Substitutions in a minibinder designed against GDP-mannose pyrophosphatase

Target, a bacterial GDP-mannose pyrophosphatase: MPFELIKSETLLKGRAFAIRRDWLKTPDGRETKYDIIEHGGSVILVPLDADGNLLFVRQYRHAAGTDLLELPAGTLDEGEEPAVCAAREIREETGFAAGTLEKIGEFYLAPGYSTEFMVVYLATDLKHDPLEADADEFLSVEKIPVKQALEMAEKGGIPDAKSLAALLLAQRYLW

Starting binder, 72 residues: GMTLREEIEEIRRIVDELAAAGKMDEARARSLRDELHEIIARAGGDPELRELFEDVISELQRAHTAYIKANR

Folding the sequences together gives this model.
């Protein structure tokens, strides 16, 4: 028998996520609890331009206390399909629309404590077609040649797990 | 010789043939990309040639993506 849910309780409801506590019966009959970050899901994009550059963003991440270099990513709006979210987020964050979006993978970001599930899109046929970014977003776009980006990833120059996972899943498509 | 436009159009024809045959593997895709990049470097910023180059690069990428998915 797998784990069995006994009850759930919302502990905190924030702007970006909720925290809930689940009480479970373990397969060996013990009671345990997990505190879970409840998240609606997200997308991450691997934007490749015609010149062989990947488009990254650089933004301040308060939990890390620093600016991080990341592939563009964003959270689904309520009821939003991942592909729709991907098309919107790339325009908001990089100023480019993708003429082609191809789902290339998916993964749980931090399943030890979060429900966040990410869908990965290769974005090509990029055309300048910006969408207004959130007023609180302060980010810059960096174009990095594929070979350099992959080398940076291998050498610890991209300390962002979702970006590393997306690059790994995308690498067969990147040449 | 051929014009730069004619060179890009010839590569486009090859991309179309390989895509239709399901044979756009990584080695072929890299080779065609390199040829396109060499041609566009000689184009002097001509916007019509740039647009054509971007179209063919996109077609090449889609053909290789389709190849990967067909051979998973």
């Amino acid at each position: 028998m797998p784990f069995e849910l006994i009850k759930s309780e919302t502990l905190l409801k924030g702007r970006a996520f909720a925290i809930r506590r689940d009480w479970l019966k373990t397969p060996d009959g013990r009671e345990t609890k997990y505190d879970i970050i409840e998240h609606g899901g997200s997308v991450i994009l691997v934007p490749l331009d015609a010149d062989g550059n990947l488009l990254f963003v650089r933004q301040y991440r308060h939990a890390a206390g620093t600016d991080l270099l990341e592939l563009p990513a964003g959270t689904l709006d309520e009821g939003e399909e991942p592909a729709v979210c991907a098309a919107r987020e790339i325009r908001e964050e990089t100023g480019f629309a993708a003429g082609t979006l191809e789902k290339i993978g998916e993964f749980y970001l931090a399943p030890g404590y979060s429900t966040e599930f990410m869908v990965v899109y290769l974005a090509t046929d990029l055309k300048h077609d910006p969408l207004e970014a959130d007023a609180d977003e302060f980010l810059s776009v960096e174009k990095i040649p594929v070979k350099q980006a992959l080398e940076m990833a291998e050498k610890g120059g991209i300390p962002d797990a979702k970006s590393l996972a997306a690059l790994l899943l995308a690498q067969r498509y990147l040449w | 010789g051929m014009t730069l436009r004619e060179e890009i159009e010839e590569i486009r024809r090859i991309v179309d043939e390989l895509a239709a045959a399901g044979k756009m593997d990584e080695a072929r895709a890299r080779s065609l990309r390199d040829e396109l990049h060499e041609i566009i470097a000689r184009a002097g910023g001509d916007p019509e040639l740039r647009e054509l180059f971007e179209d063919v690069i996109s077609e090449l990428q889609r053909a290789h993506t389709a190849y990967i998915k067909a051979n998973r």

The target site comprised a loop carrying A50 and D51, a largely strand-built surface around T100, E102, L122, T124 and D125, and the C-terminal stretch from Q171 to W175. Binder helix 2 met target A50 and W175, while helix 3 ran across the whole site. All structures and binding changes described here were computational predictions, not experimental observations. Each round modified the working design, the best so far, and was compared with it; "position" always refers to the binder.

1. Substituting L to E at position 60 and K to A at position 69 was computed to be strongly unfavorable. Binder L60 had rested against target W175, while K69 had formed a salt bridge with target E102 and a hydrogen bond to the K103 backbone. The variant could not be placed reliably, but adding charge beside the tryptophan and removing the lysine's amine were both plausible costs.

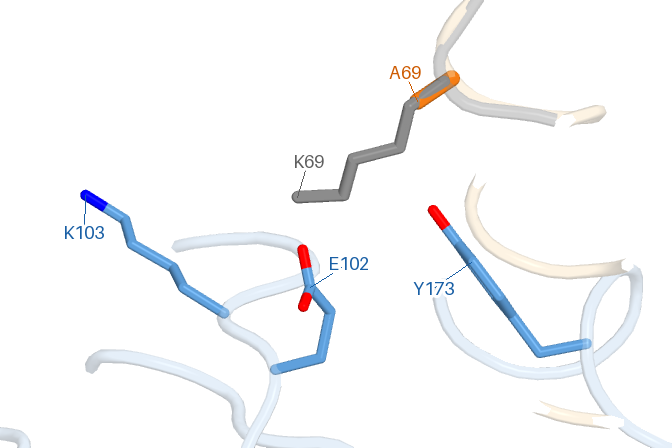
K69A overlaid on the earlier pose, with the old side chain gray, the new one orange, and target E102, K103 and Y173 blue. Dashes in these pictures mark polar contacts in a single prediction; the text goes by what most predictions agree on, which may be fewer bonds.

2. R to H at position 33, E to Y at position 54 and Q to E at position 61 were together computed to be highly unfavorable. The original side chains had contacted target W175, A50 and T124, respectively, and no dependable pose emerged for their replacements. Binder Q61 had also hydrogen-bonded to the target Y173 backbone, so losing its amide donor may have mattered.

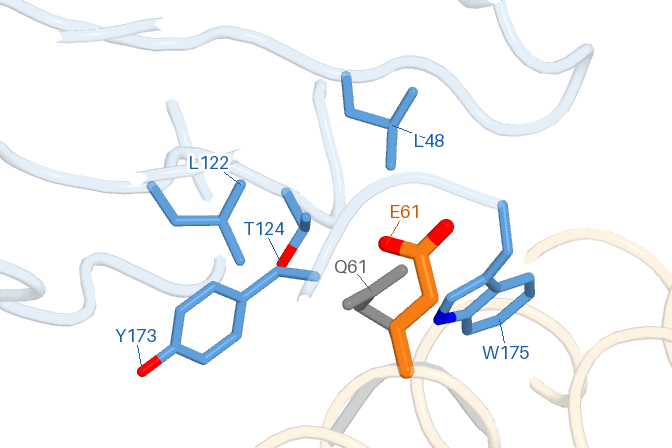
Q61E overlaid on the earlier pose near target T124, Y173 and W175.

3. The combination of R to K at position 62, I to T at position 68 and R to T at position 72 was computed to be very unfavorable. Binder R62 had hydrogen-bonded to target T100, and I68 had lain against target R172 and Y173. Polar threonine may have suited that surface poorly, although the new arrangement was too uncertain to tell.

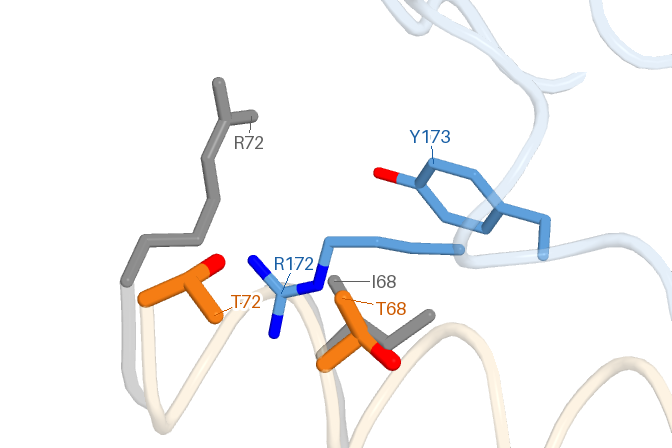
I68T and R72T overlaid on the earlier pose beside target R172 and Y173.

4. For L to I at position 60, R to D at position 62 and H to N at position 64, the computed effect was strongly unfavorable. Binder L60 and H64 had both contacted target W175, and R62 had engaged target T100. With no reliable pose, disturbed packing around the tryptophan and repulsion from nearby target acids remained conjectures.

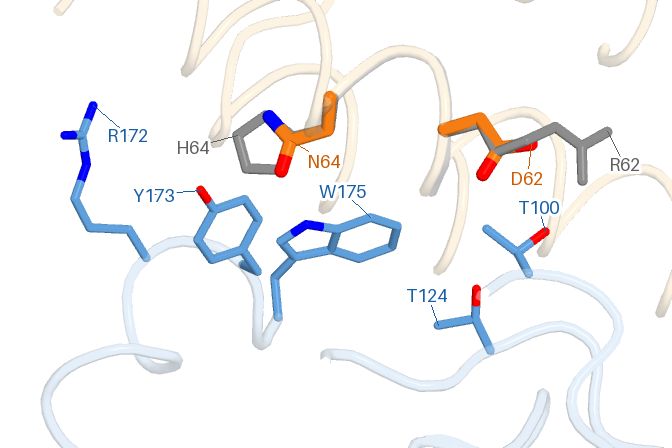
H64N and R62D overlaid on the earlier pose near target T100, Y173 and W175.

5. Changing A to L at position 29, R to L at position 30 and K to D at position 69 was computed to be highly unfavorable. Binder L30 still met target W175, but L29 only grazed it, and binder R33 lost its bond to that residue's backbone. Binder D69 made no lasting contact, consistent with an acid being unable to pair with target E102.

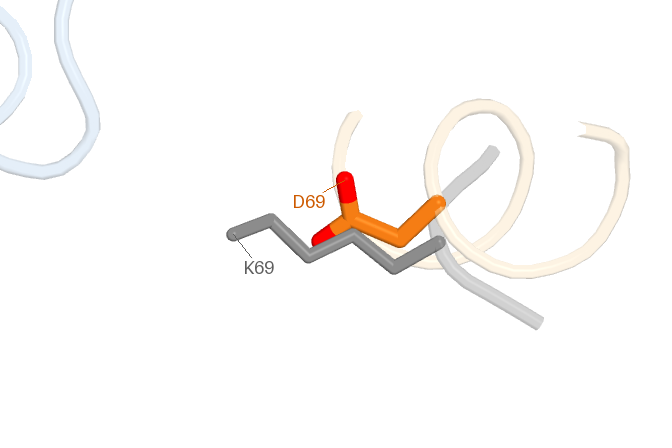
K69D, with the old binder overlaid on the new pose and no target residue near enough to draw.

6. I to M at position 57, R to Q at position 62 and H to Y at position 64 were computed to be unfavorable. Binder M57 stayed against target A50, while Y64 traded a hydrogen bond to target W175 for one to the R172 backbone. Binder Q62 scarcely reached target T100, and binder S58 lost its bond to target D125, losses that may have outweighed the new contacts.

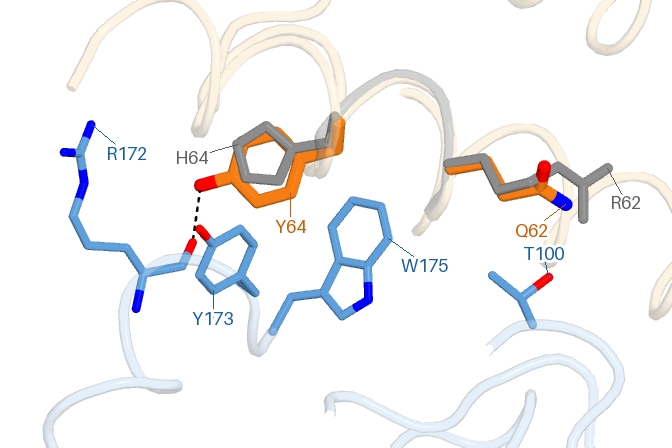
H64Y and R62Q with target T100, R172, Y173 and W175.

7. This round combined F to W at position 53, I to F at position 57 and I to R at position 68, and was computed to be very unfavorable. Binder F53 and I57 had both leaned on target A50, where larger rings might have caused crowding, and binder I68 had given target Y173 a nonpolar partner. No trustworthy pose was available to distinguish these effects.

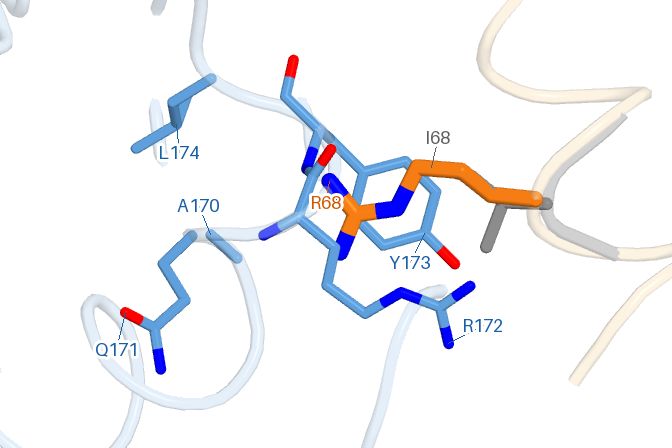
I68R overlaid on the earlier pose beside target residues A170 to L174.

8. With F to L at position 53, S to G at position 58 and L to M at position 60, the computed result was unfavorable. Positions 53 and 60 lost steady contact with target A50 and W175, respectively, and glycine hardly met target D125. A new salt bridge from binder R62 to that aspartate apparently did not offset the reduced packing.

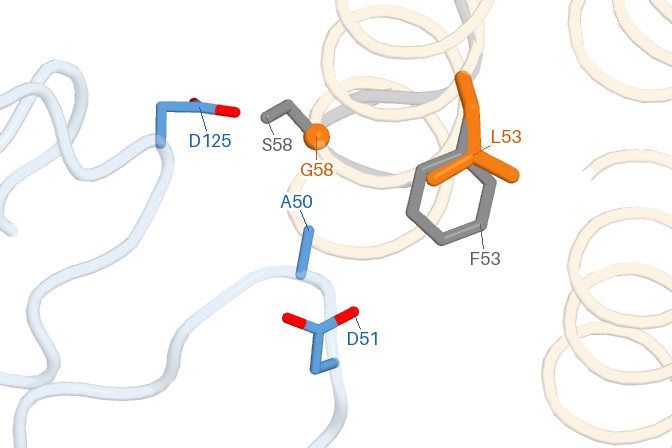
S58G and F53L with target A50, D51 and D125.

9. Substituting I to V at position 68 and R to Q at position 72 was computed to be favorable. Binder V68 preserved the packing against target R172 and Y173, and binder Q72 hydrogen-bonded to the tyrosine, which the arginine had only brushed. Binder H64 also gained contact with that ring, suggesting a closer local fit. Both substitutions entered the working design.

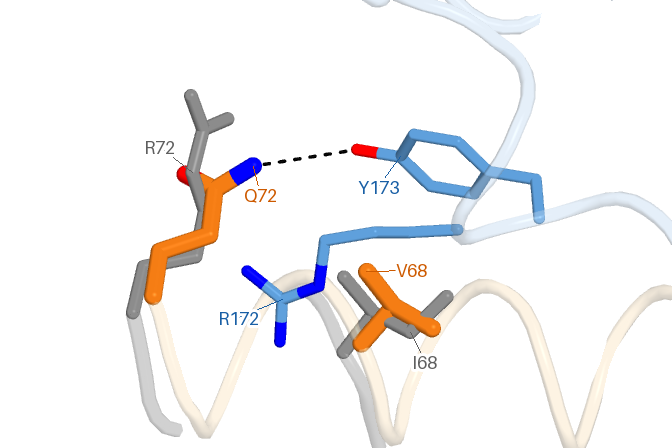
I68V and R72Q with target R172 and Y173.

10. R to H at position 50, R to H at position 62 and N to F at position 71 were computed to be strongly unfavorable. Binder H62 retained the contacts with target T100, and position 71 remained unengaged. The likelier costs were the lost salt bridge from position 50 to target D51 and the lost bond from binder H37 to the target A50 backbone.

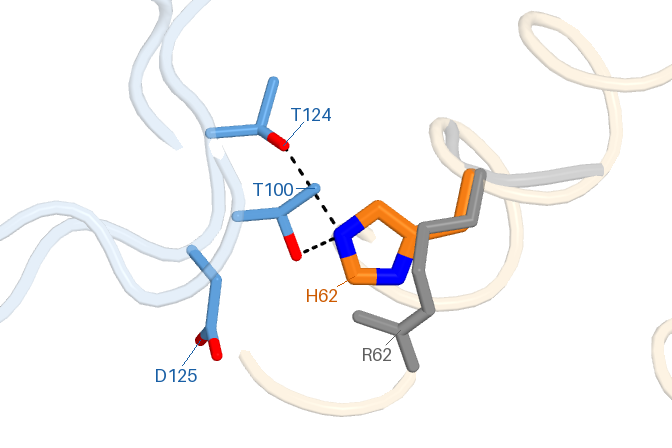
R62H with target T100, T124 and D125.

11. Pairing F to E at position 53 with Q to E at position 72 was computed to be unfavorable. Position 72 exchanged its hydrogen bond to target Y173 for a salt bridge with target R172. Any benefit may have been outweighed at position 53, where glutamate did not reproduce the phenylalanine's packing against target A50.

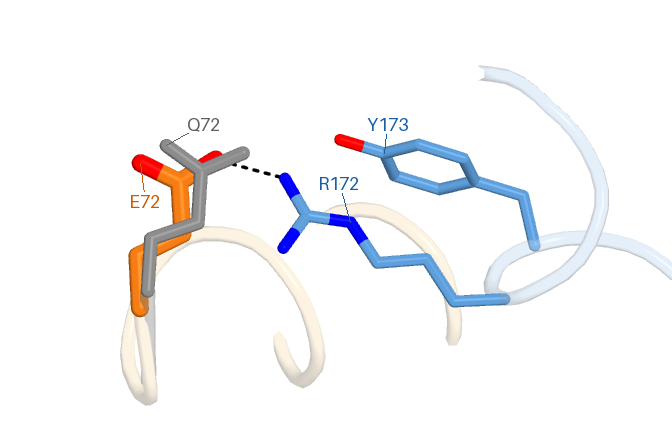
Q72E with target R172 and Y173.

12. For I to V at position 57, S to A at position 58 and T to I at position 65, the computed effect was favorable. Binder V57 and A58 kept their packing, while the larger, nonpolar I65 additionally reached target L122. Binder R62 gained a salt bridge with target D125, and binder H64 a bond to the target R172 backbone. These gains seemingly outweighed losses that included the hydrogen bonds at positions 58 and 72, and all three substitutions were carried forward.

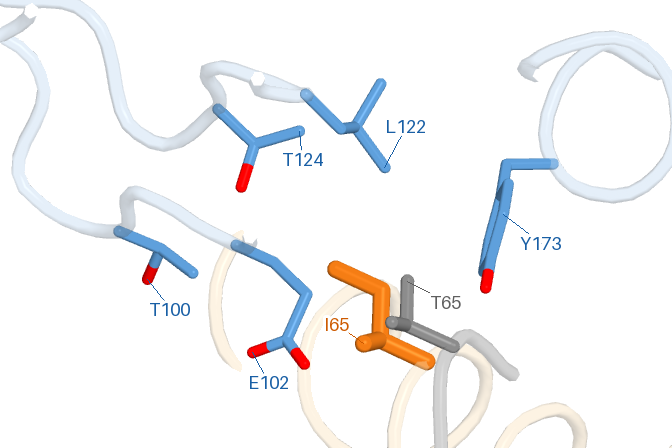
T65I with target E102, L122 and Y173.

13. Changing E to Q at position 26, R to H at position 33 and H to Q at position 37 was computed to be favorable. Binder Q26, H33 and Q37 hydrogen-bonded to the target backbone at L174, A50 and D51, respectively, replacing the backbone bonds of binder R33 and H37. H33 also bonded to target W175, although binder H64 ceased to. Neutral donors appeared to suit these loops, and the variant became the working design.

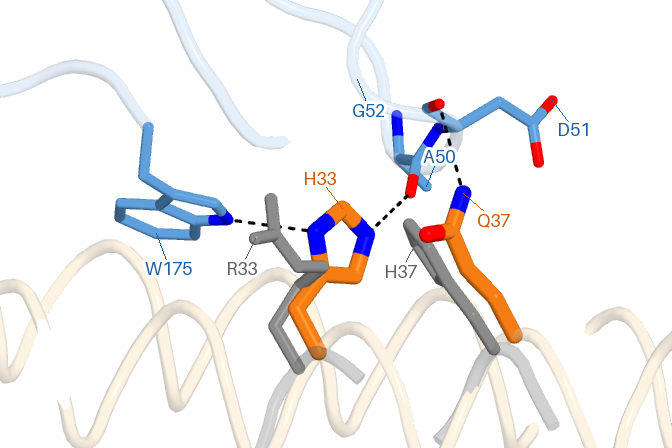
R33H and H37Q with target A50, D51 and W175.

14. A to I at position 29, R to Q at position 62 and I to E at position 65 were computed to be highly unfavorable. Binder I29 still touched target W175, but Q62 lost the arginine's hold on target T100 and D125. Binder E65 replaced nonpolar packing with a negative charge close to target E102, probably causing repulsion.

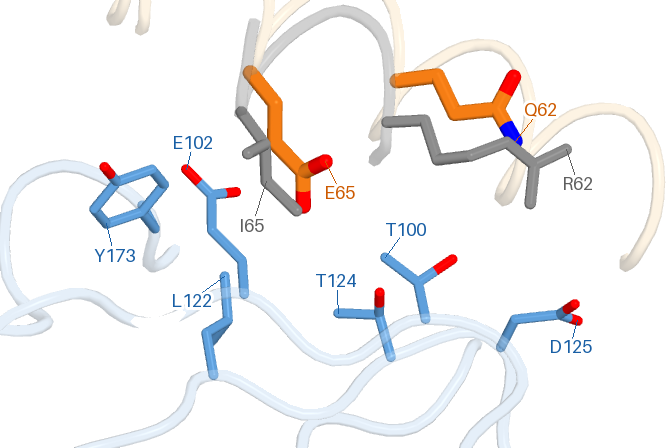
I65E and R62Q with target T100, E102, L122 and D125.

15. This round introduced R to Y at position 62, I to Y at position 65 and N to W at position 71, and was computed to be unfavorable. Binder Y65 hydrogen-bonded to target E102 but missed L122, and may have displaced binder K69, whose contacts disappeared. Binder Y62 gave up the salt bridge with target D125, and binder W71 found no steady partner.

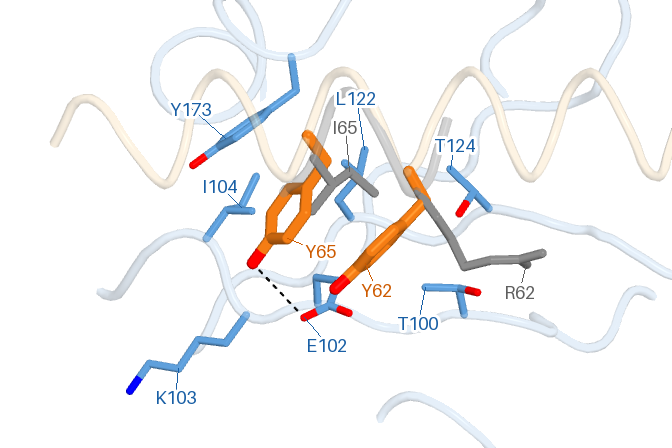
I65Y and R62Y with target T100, E102, K103 and L122.

16. Together, H to D at position 64, I to V at position 65 and K to L at position 69 were computed to be very unfavorable. Binder D64 bonded to target W175 without the histidine's packing, and the shorter V65 fell short of target L122. Binder L69 touched target E102 but could not pair with its charge, and binder R62 also lost its salt bridge. Each loss may have contributed.

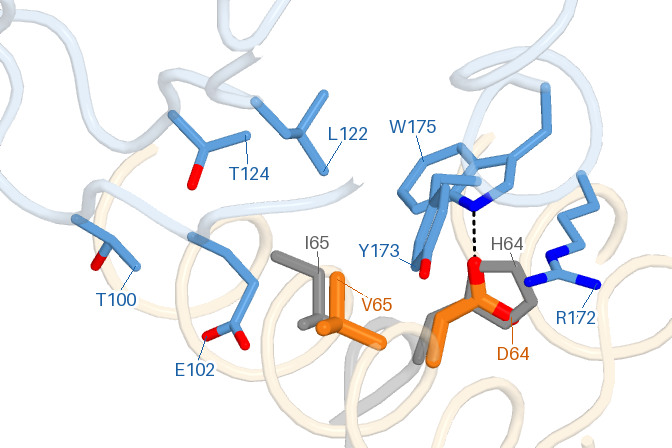
I65V and H64D with target E102, L122, Y173 and W175.

The best design came from round 13 and included the substitutions of rounds 9 and 12. Its binding was computed to be far more favorable than that of the starting design.

Final binder: GMTLREEIEEIRRIVDELAAAGKMDQARARSLHDELQEIIARAGGDPELRELFEDVVAELQRAHIAYVKANQ

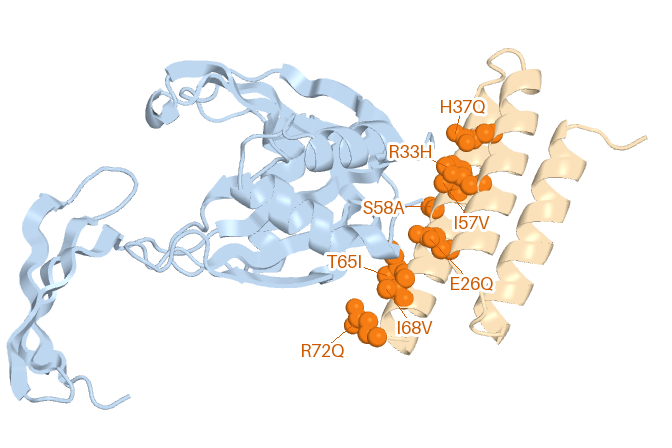
The final complex, with the target pale blue, the binder pale orange and side chains differing from the start as orange spheres.

Because substitutions always came in groups, preferences at single positions remained inferences; histidine at position 33, for example, appeared in both a favorable and an unfavorable round. The predictions favored surrounding target W175 with binder A29, R30, H33, L60, Q61 and H64, and meeting the target's loop backbones with neutral hydrogen-bond donors at positions 26, 33 and 37. They favored nonpolar side chains of fitting size: phenylalanine at 53 and valine at 57 against target A50, alanine at 58 against target D125, isoleucine at 65 reaching target L122, and valine at 68 against target Y173, which also bonded to glutamine at 72. Arginines at positions 50 and 62 and lysine at 69 complemented target D51, D125 and E102. The predictions argued against removing those positive charges, placing acids at positions 53, 60, 61, 64 or 65, or adding bulk at positions 29 and 57.